Q: The target is an aminomethyltransferase folate-binding domain-containing protein from Planctomycetota: MVEIKLMHKSPFNVVHQKLDANFGIFDGWSLPADFGDTGAESKALSESCAVVDLCSFGRIQISGKAAKETINTLFSAENGKIRPDSWAWAKPIDYNGKTLCRIFRLNGGYTLLTQPSQTDSLCQWVQSAAEEGVSVTNVTNKTAMLGLYGPKAFDSMRGVLPFDIDHLDTGDVEKISFMMLSFTLLRGSWLDTEGLELICPAAAGPLAAGAVAKYRHKHNITPAGMDSLRRAIQQHHE

The starting binder is a nanobody, numbered sequentially along its chain: QVQLVETGGGLVQPGGSLRLSCTASGFTSKMSVMTWYRQAPGKQRELVAVIDDRTNYINYTDSVRGRFTISRDNTKNMVYLQMNSLKPEDTAVYYCNVNNQDSWGQGTQVTVSS

Backbone model:
């Protein structure tokens, strides 16, 4: 039996409770397991648009003059090196264990996206191998992350956002300023399907989740829990 | 508008036992993640025990493992903490939580005095 040291609470928790989520424990996080209908939630992920809480997925910032060299030494990125303002699938080189990782590059810095169970070990691995002058910071608990997944996610989100996203292509990453807050927008998903992902400061989480919850019925956005999301990730990458 | 009411605290001698109860009301979803926390004077609130009813997962912080037992009664929306072999360092206000909500009850004082 593994000792409990910390129970993480999602910045979106107040919205999850308003949506009557059925909670569970996932990798030390208290998160929605489902919102009452895992069948409909799974269907939305594959055929329409589901909104999912991604806060338990790791976000590790890697910066400094040697960050590019560190990333290129430690990770093999899908389709070559990671372009500016983009994300890519990446595999750690000579890391012990099976992984599923993404890296995005924005404003000269890199962010490693990890599966919830692998965040701490990958963060330590990168820290131990990082070149002098490279900063490696786990910002998972200082940020919030939300995803809209499914073939209709882009169209559905176009109706919710107060700014234009038509210029974003699959793989793009962009920084957006809105109401004095900085957001990172990614076009993609953990499912290798159409998706739009938002990263913001943890304190802004309730505002972001509240906006989606307010307009979800008009734009056919289905809340989906971790049971459906984890099954979909497993099925897509097996 | 979930309301949490903790009861069962009191003054006991070292080695004694107490059974804490938590009544949860005012929510429409099932109780699924149930926790006990405690807060000693001048310290941060700390996790003591957790149960995930969905998977029957139960766990404890190391300082109470083997002495404390979390349980629940889903028909009554009740959460319990059986505390045996109490020590002075267990002295604290004990709080329950359900589904990791933001609001807290008043808590129940447990005092272990030699």
């Amino acid at each position: 039996m593994v000792e409990i040291k910390l129970m993480h609470k999602s910045p979106f928790n107040v919205v999850h409770q308003k949506l009557d989520a059925n909670f569970g424990i996932f990798d030390g996080w208290s998160l929605p397991a489902d919102f009452g209908d895992t069948g409909a939630e799974s269907k939305a992920l594959s055929e329409s648009c589901a909104v999912v809480d991604l806060c338990s997925f790791g976000r590790i910032q890697i910066s400094g003059k040697a960050a590019k060299e560190t990333i290129n030494t430690l990770f093999s990125a899908e389709n070559g090196k990671i372009r500016p303002d983009s994300w890519a699938w990446a595999k750690p080189i000579d890391y012990n264990g099976k992984t599923l990782c993404r890296i995005f590059r924005l404003n000269g810095g890199y962010t490693l996206l990890t599966q919830p169970s692998q965040t701490d070990s990958l963060c330590q691995w990168v820290q131990s191998a990082a070149e002098e002058g490279v900063s490696v910071t786990n910002v998972t608990n200082k940020t919030a992350m939300l995803g809209l997944y499914g073939p209709k996610a882009f169209d559905s989100m176009r109706g919710v956002l107060p700014f234009d996203i038509d210029h974003l292509d699959t793989g793009d990453v962009e920084k957006i300023s809105f109401m004095m807050l900085s957001f990172t927008l990614l076009r993609g998903s953990w499912l290798d399907t159409e998706g739009l992902e938002l990263i913001c400061p943890a304190a802004a989480g309730p505002l972001a989740a509240g906006a989606v919850a307010k307009y979800r019925h008009k734009h056919n956005i289905t809340p989906a829990g971790m049971d459906s999301l984890r099954r979909a990730i497993q099925q897509h990458h097996e | 508008q979930v309301q949490l009411v903790e009861t069962g605290g009191g003054l006991v001698q070292p080695g004694g036992s107490l059974r804490l109860s938590c009544t949860a009301s005012g929510f429409t979803s099932k109780m699924s993640v149930m926790t006990w926390y405690r807060q000693a004077p001048g310290k941060q609130r700390e996790l003591v025990a957790v149960i995930d009813d969905r998977t029957n997962y139960i766990n404890y912080t190391d300082s109470v493992r083997g002495r404390f037992t979390i349980s629940r009664d889903n028909t009554k929306n009740m959460v319990y903490l059986q505390m045996n072999s109490l020590k002075p360092e267990d002295t604290a206000v004990y709080y329950c939580n359900v589904n990791n909500q933001d609001s807290w009850g008043q808590g129940t004082q447990v005092t272990v005095s030699s």

Where do they meet?

A: CDR1 and CDR2 lie against the target's N22–F26 strand. CDR3 reaches its K9 and helical N13 and Q17, while CDR2 also meets its loop around M7 and extends to A33 and D227. All structures and changes in binding here are computed predictions, and none is confirmed by measurement.

Q: What happens to the starting binder with T28K in CDR1 and N99M in CDR3?

A: Predicted affinity decreases. T28 hydrogen-bonds to target D20, which lysine only grazes. M99 rests against target M7, giving up asparagine's backbone hydrogen bond to target Q17 and contact with F23, and the binder repositions. Either mutation could be responsible, and neither is kept.

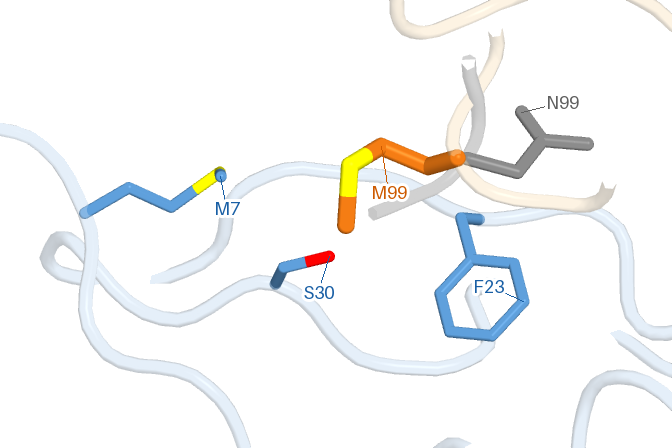
N99M near target M7, F23 and S30, with the old side chain gray, the new one orange and target residues blue. Throughout, dashed lines are the polar contacts of just the one model drawn; the text counts only contacts that most of the models share.

Q: What about V50F in CDR2?

A: This mutant's predicted affinity decreases. Phenylalanine keeps valine's contact with target M7 and adds I25, but binder Y57 loses I25 and binder N59 loses target I4. The larger ring may crowd its neighbors, so valine stays.

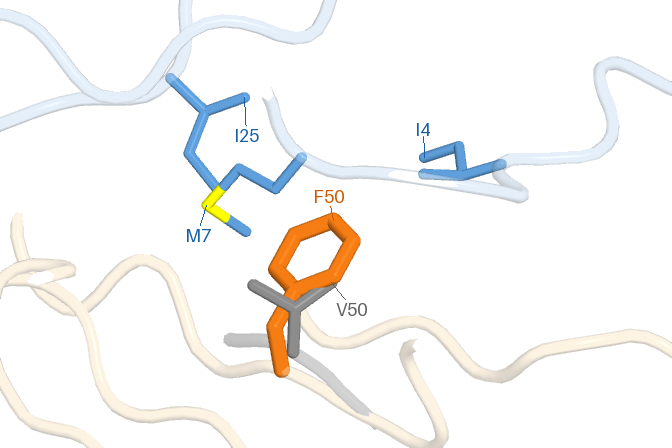
V50F with target I4, M7 and I25.

Q: And N99G in CDR3?

A: Predicted affinity is about unchanged. Glycine loses the contact with target F23 but keeps the hydrogen bond to Q17, which needs only the binder's backbone. New contacts, including a salt bridge from binder R54 to target D34, may offset the loss. The starting design remains the running best.

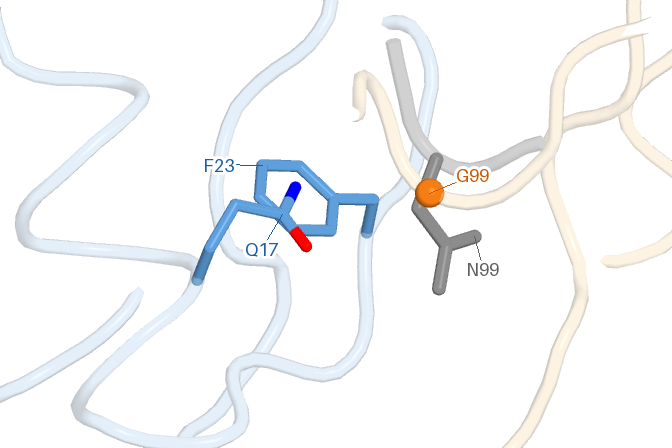
N99G with target Q17 and F23.

Q: What do N100Q and Q101R do together in CDR3?

A: Predicted affinity increases. Q100 keeps contact with target K9 and adds M7, though the backbone hydrogen bond to N13 goes. Where Q101 only brushed the target's helix, R101 lies along Q17 and hydrogen-bonds to it, plausibly helped by its length. The binder also resettles, with its K30 hydrogen-bonding to target N22 and its Y57 to the backbone of target L6. The credit belongs to the pair, and this mutant becomes the running best.

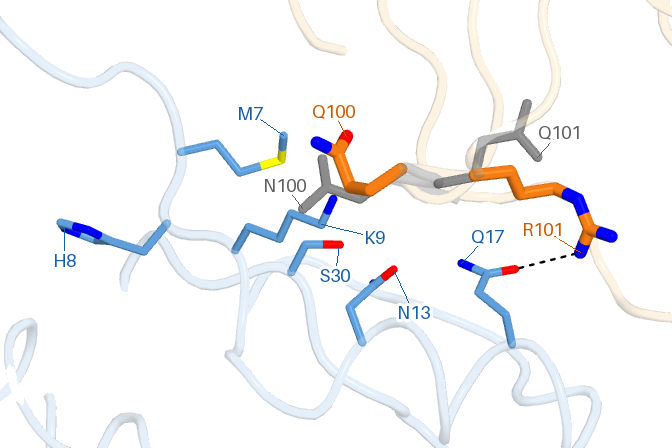
N100Q and Q101R with target M7, K9, N13, Q17 and S30.

Q: How does K30Q in CDR1 compare with that?

A: There is no appreciable change in predicted affinity. K30's backbone hydrogen bond to target N22 fades to a marginal contact with glutamine, suggesting that neither this bond nor the charge contributes much. Lysine is retained.

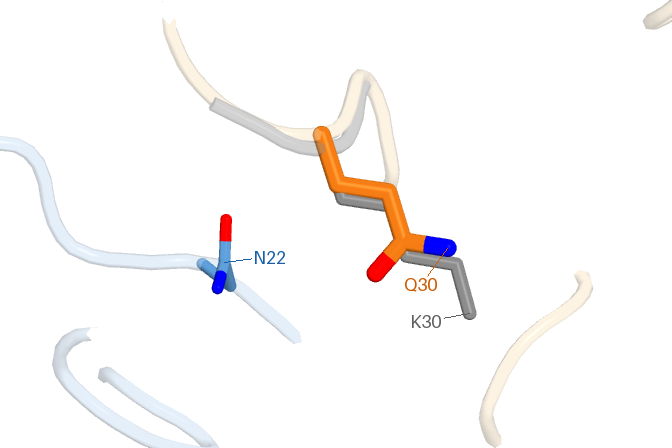
K30Q beside target N22.

Q: What about K30F in CDR1 with R54I in CDR2?

A: Predicted affinity decreases sharply. The complex cannot be modelled reliably, so the new contacts are unknown. Isoleucine cannot reproduce R54's salt bridge to target D227, which may matter, but phenylalanine at the position facing target N22 could also be responsible. Both are dropped.

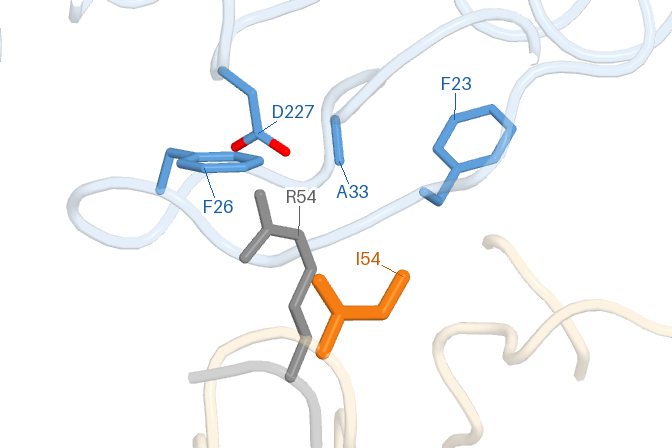
R54I with target F23, F26, A33 and D227.

Q: And N99M with R101T, both in CDR3?

A: The decrease in predicted affinity is large, again with no dependable placement of the binder. Both original residues hydrogen-bond to target Q17, so replacing them together may loosen CDR3's hold on the helix. The running best stands.

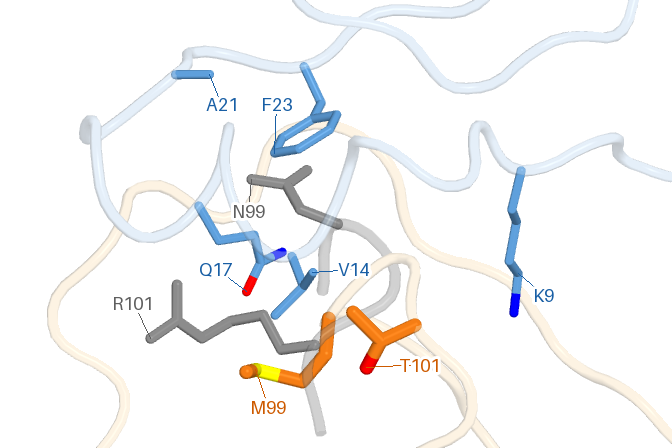
N99M and R101T with target K9, V14, Q17, A21 and F23.

Q: What does R101I do alone?

A: Predicted affinity decreases. Isoleucine still touches target Q17, but its nonpolar side chain cannot make arginine's hydrogen bond. The binder moves, and its K30, Y57 and N99 lose hydrogen bonds to target N22, L6 and Q17, respectively. Arginine appears to help set the whole binding orientation, and it stays.

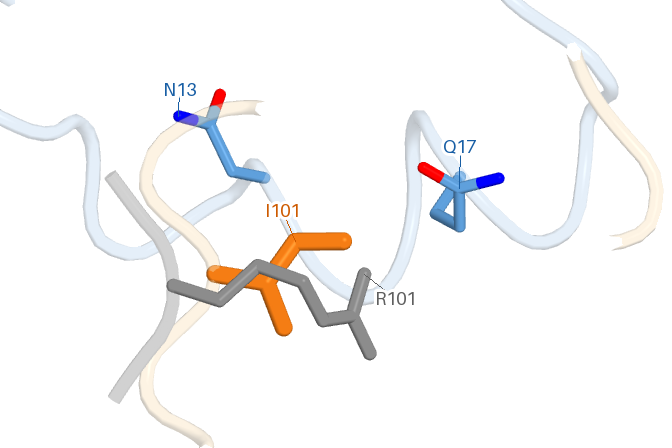
R101I with target N13 and Q17, the old binder overlaid on the new pose.

Q: How does T28N in CDR1 fare?

A: This mutant's predicted affinity increases. Threonine's hydrogen bond to target D20 disappears, and asparagine finds no consistent partner, so its own contacts don't explain the gain. The effect may be indirect: binder M31 now meets target N22 and binder V50 meets target M7, although K30 loses its bond to N22. T28N joins the running best.

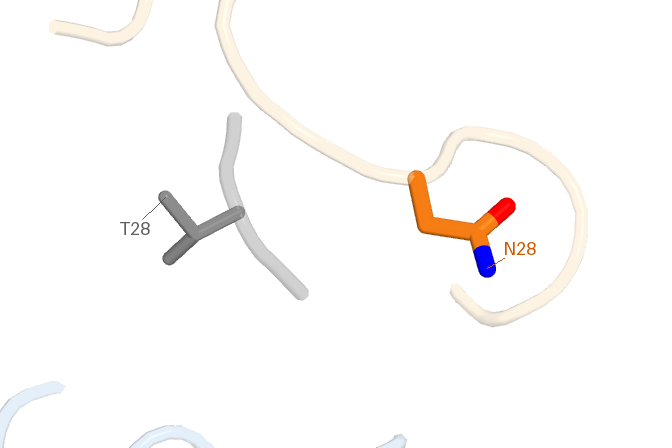
T28N, with the old binder overlaid on the new pose and no target residue close enough to draw.

Q: What about Y57F in CDR2?

A: Predicted affinity holds roughly steady. The ring still sits against target I25, but without the hydroxyl it cannot hydrogen-bond to the backbone of target L6. Binder N59 picks up such a bond, perhaps compensating. The hydroxyl seems dispensable, though tyrosine is kept.

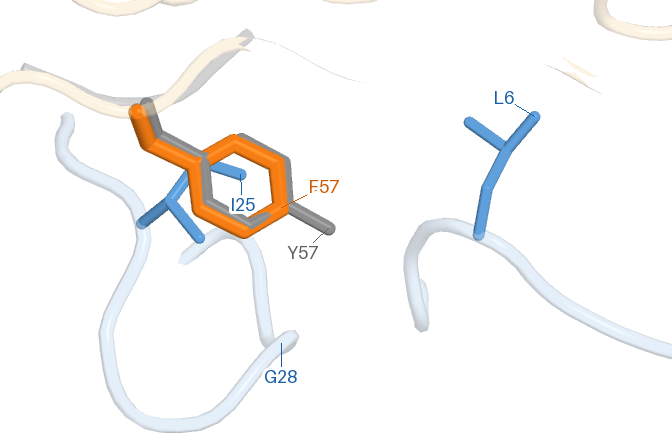
Y57F with target L6, I25 and G28.

Q: And D52W in CDR2 with N99V in CDR3?

A: Predicted affinity decreases substantially. Tryptophan extends aspartate's contacts from target G24 and I25 to F26, but loses the hydrogen bond to I25's backbone. V99 touches target M7 and F23, without N99's backbone bonds to N13 and Q17. The binder shifts, breaking the backbone pairing of its M31 with target F23. Added nonpolar contact apparently cannot replace these bonds, and neither mutation is kept.

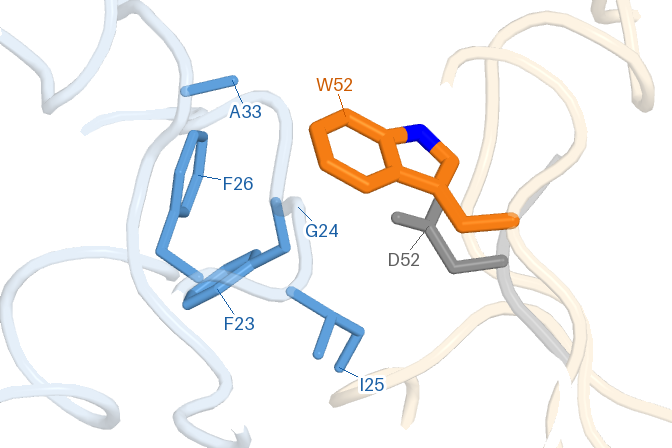
D52W with target F23, G24, I25, F26 and A33.

Q: What happens with N59T in CDR2 and D102V in CDR3?

A: There is a large decrease in predicted affinity. T59 touches target L6 as asparagine does, whereas V102 loses aspartate's salt bridge to target K9 and only skims Q17. The pairing of binder M31 with target F23 also goes. The lost charge is a plausible cause, though the mutations aren't separated here. Both are discarded.

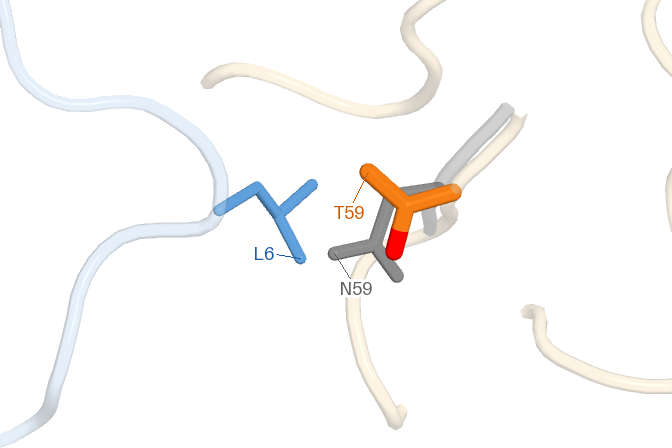
N59T beside target L6.

Q: What about Y57G and N59I, both in CDR2?

A: Predicted affinity decreases steeply. Y57 covers target I25 and bonds to L6, and N59 also touches L6, but neither replacement stays in contact. Binder L47 loses target M7 too, and binder M31 loses N22 and F23. CDR2 seems to let go of this patch, and the running best is unchanged.

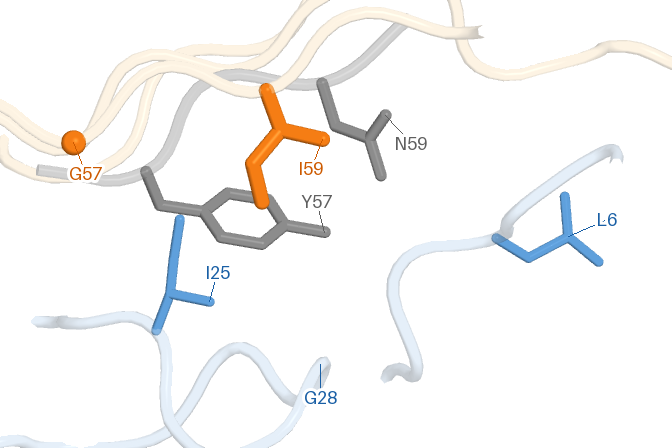
Y57G and N59I with target L6, I25 and G28.

Q: And R54N in CDR2 with N99G in CDR3?

A: This mutant shows a large decrease in predicted affinity. R54 touches target A33 and forms salt bridges with D34 and D227, all lost with the shorter asparagine. G99 loses the backbone bonds to target N13 and Q17, and the binder reorients. N99G's earlier neutrality points toward position 54, but that result comes from a different background. Neither is carried forward.

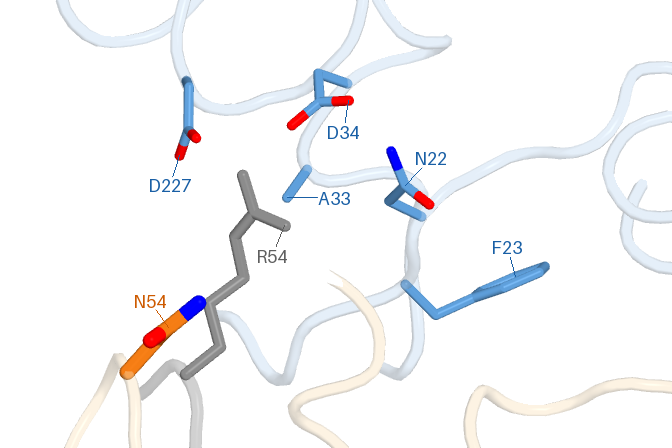
R54N with target N22, F23, A33, D34 and D227.

Q: What does Y57S do alone?

A: Predicted affinity decreases markedly. Serine has a hydroxyl but holds neither target L6 nor I25, and more distant contacts go too, including binder M31's pairing with target F23. Since phenylalanine is tolerated here, the ring against I25 is probably what counts. Tyrosine stays.

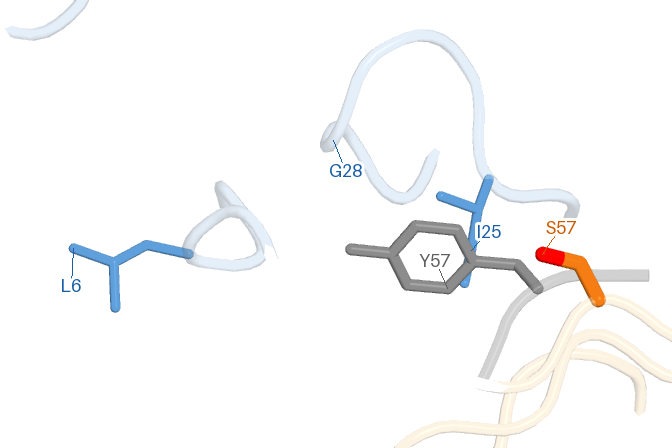
Y57S with target L6, I25 and G28.

Q: What about M31H in CDR1 with R54Y in CDR2?

A: Predicted affinity increases. Histidine preserves methionine's contact with target N22 and backbone pairing with F23, and adds a side-chain hydrogen bond to F23's backbone. Tyrosine gives up arginine's salt bridges but still touches target A33, and it lies against and hydrogen-bonds to D227. Nearby, binder S29 and K30 gain hydrogen bonds to target A21 and N22. Position 54 may need reach and a hydrogen-bond donor more than charge, though the gain can't be assigned to either mutation. This mutant becomes the running best.

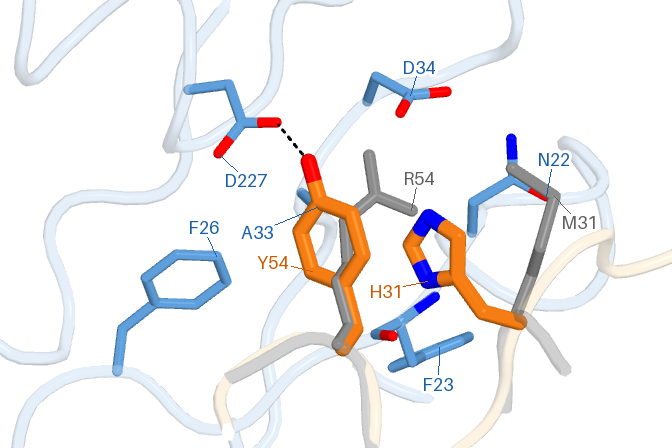
M31H and R54Y with target N22, F23, F26, A33, D34 and D227.

Q: And S32I in CDR1 with N99L in CDR3?

A: Predicted affinity decreases greatly. Isoleucine, like serine, makes only glancing contact with target F23. L99 touches target Q17 and F23 but loses the backbone hydrogen bonds to N13 and Q17. A nonpolar side chain may misalign CDR3, although S32I could contribute. Both are dropped.

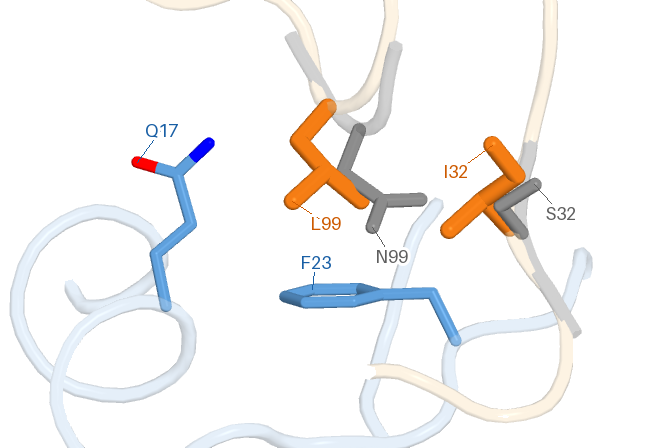
S32I and N99L with target Q17 and F23.

Q: Which design is best overall?

A: The one carrying T28N, M31H, R54Y, N100Q and Q101R, with a confidently modelled interface and a large increase in predicted affinity over the start: QVQLVETGGGLVQPGGSLRLSCTASGFNSKHSVMTWYRQAPGKQRELVAVIDDYTNYINYTDSVRGRFTISRDNTKNMVYLQMNSLKPEDTAVYYCNVNQRDSWGQGTQVTVSS

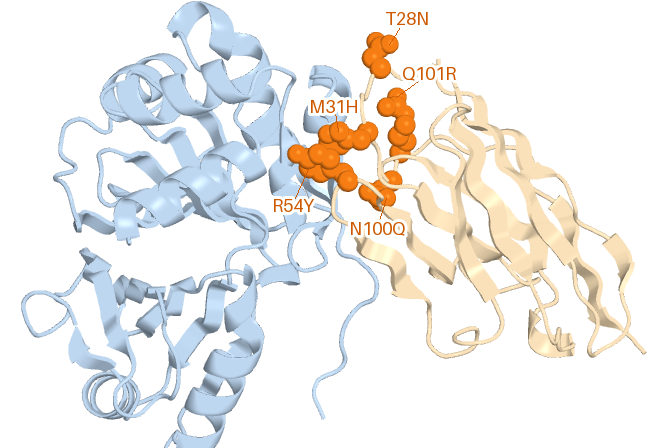
The final complex, with the target pale blue, the binder pale orange and side chains that differ from the start as orange spheres.

Q: What does this target want from a binder?

A: The predictions favor hydrogen bonds to the backbone of the target's strand, from binder H31 to F23 and from binder D52 and T55 to I25. Beside these, the target's nonpolar M7 and I25 suit a compact valine at binder position 50 and an aromatic ring at 57, either tyrosine or phenylalanine. At 54, they favor a long donor, tyrosine or arginine, that reaches target D227.

In CDR3, they favor N99 with its backbone bonded to target N13 and Q17, Q100 against target M7 and K9, and R101 hydrogen-bonding to Q17. Keeping the acidic D102 looks prudent, although its salt bridge is not among the final contacts. In CDR1, asparagine is preferred over threonine at 28, and 30 tolerates glutamine.

The predictions argue against bulk at 50, a small residue at 57 and isoleucine at 101. Every mutant with methionine, valine or leucine at 99 also has lower predicted affinity, as do those with tryptophan at 52 or a shorter side chain at 54, but each carries a second mutation, so those warnings are less certain.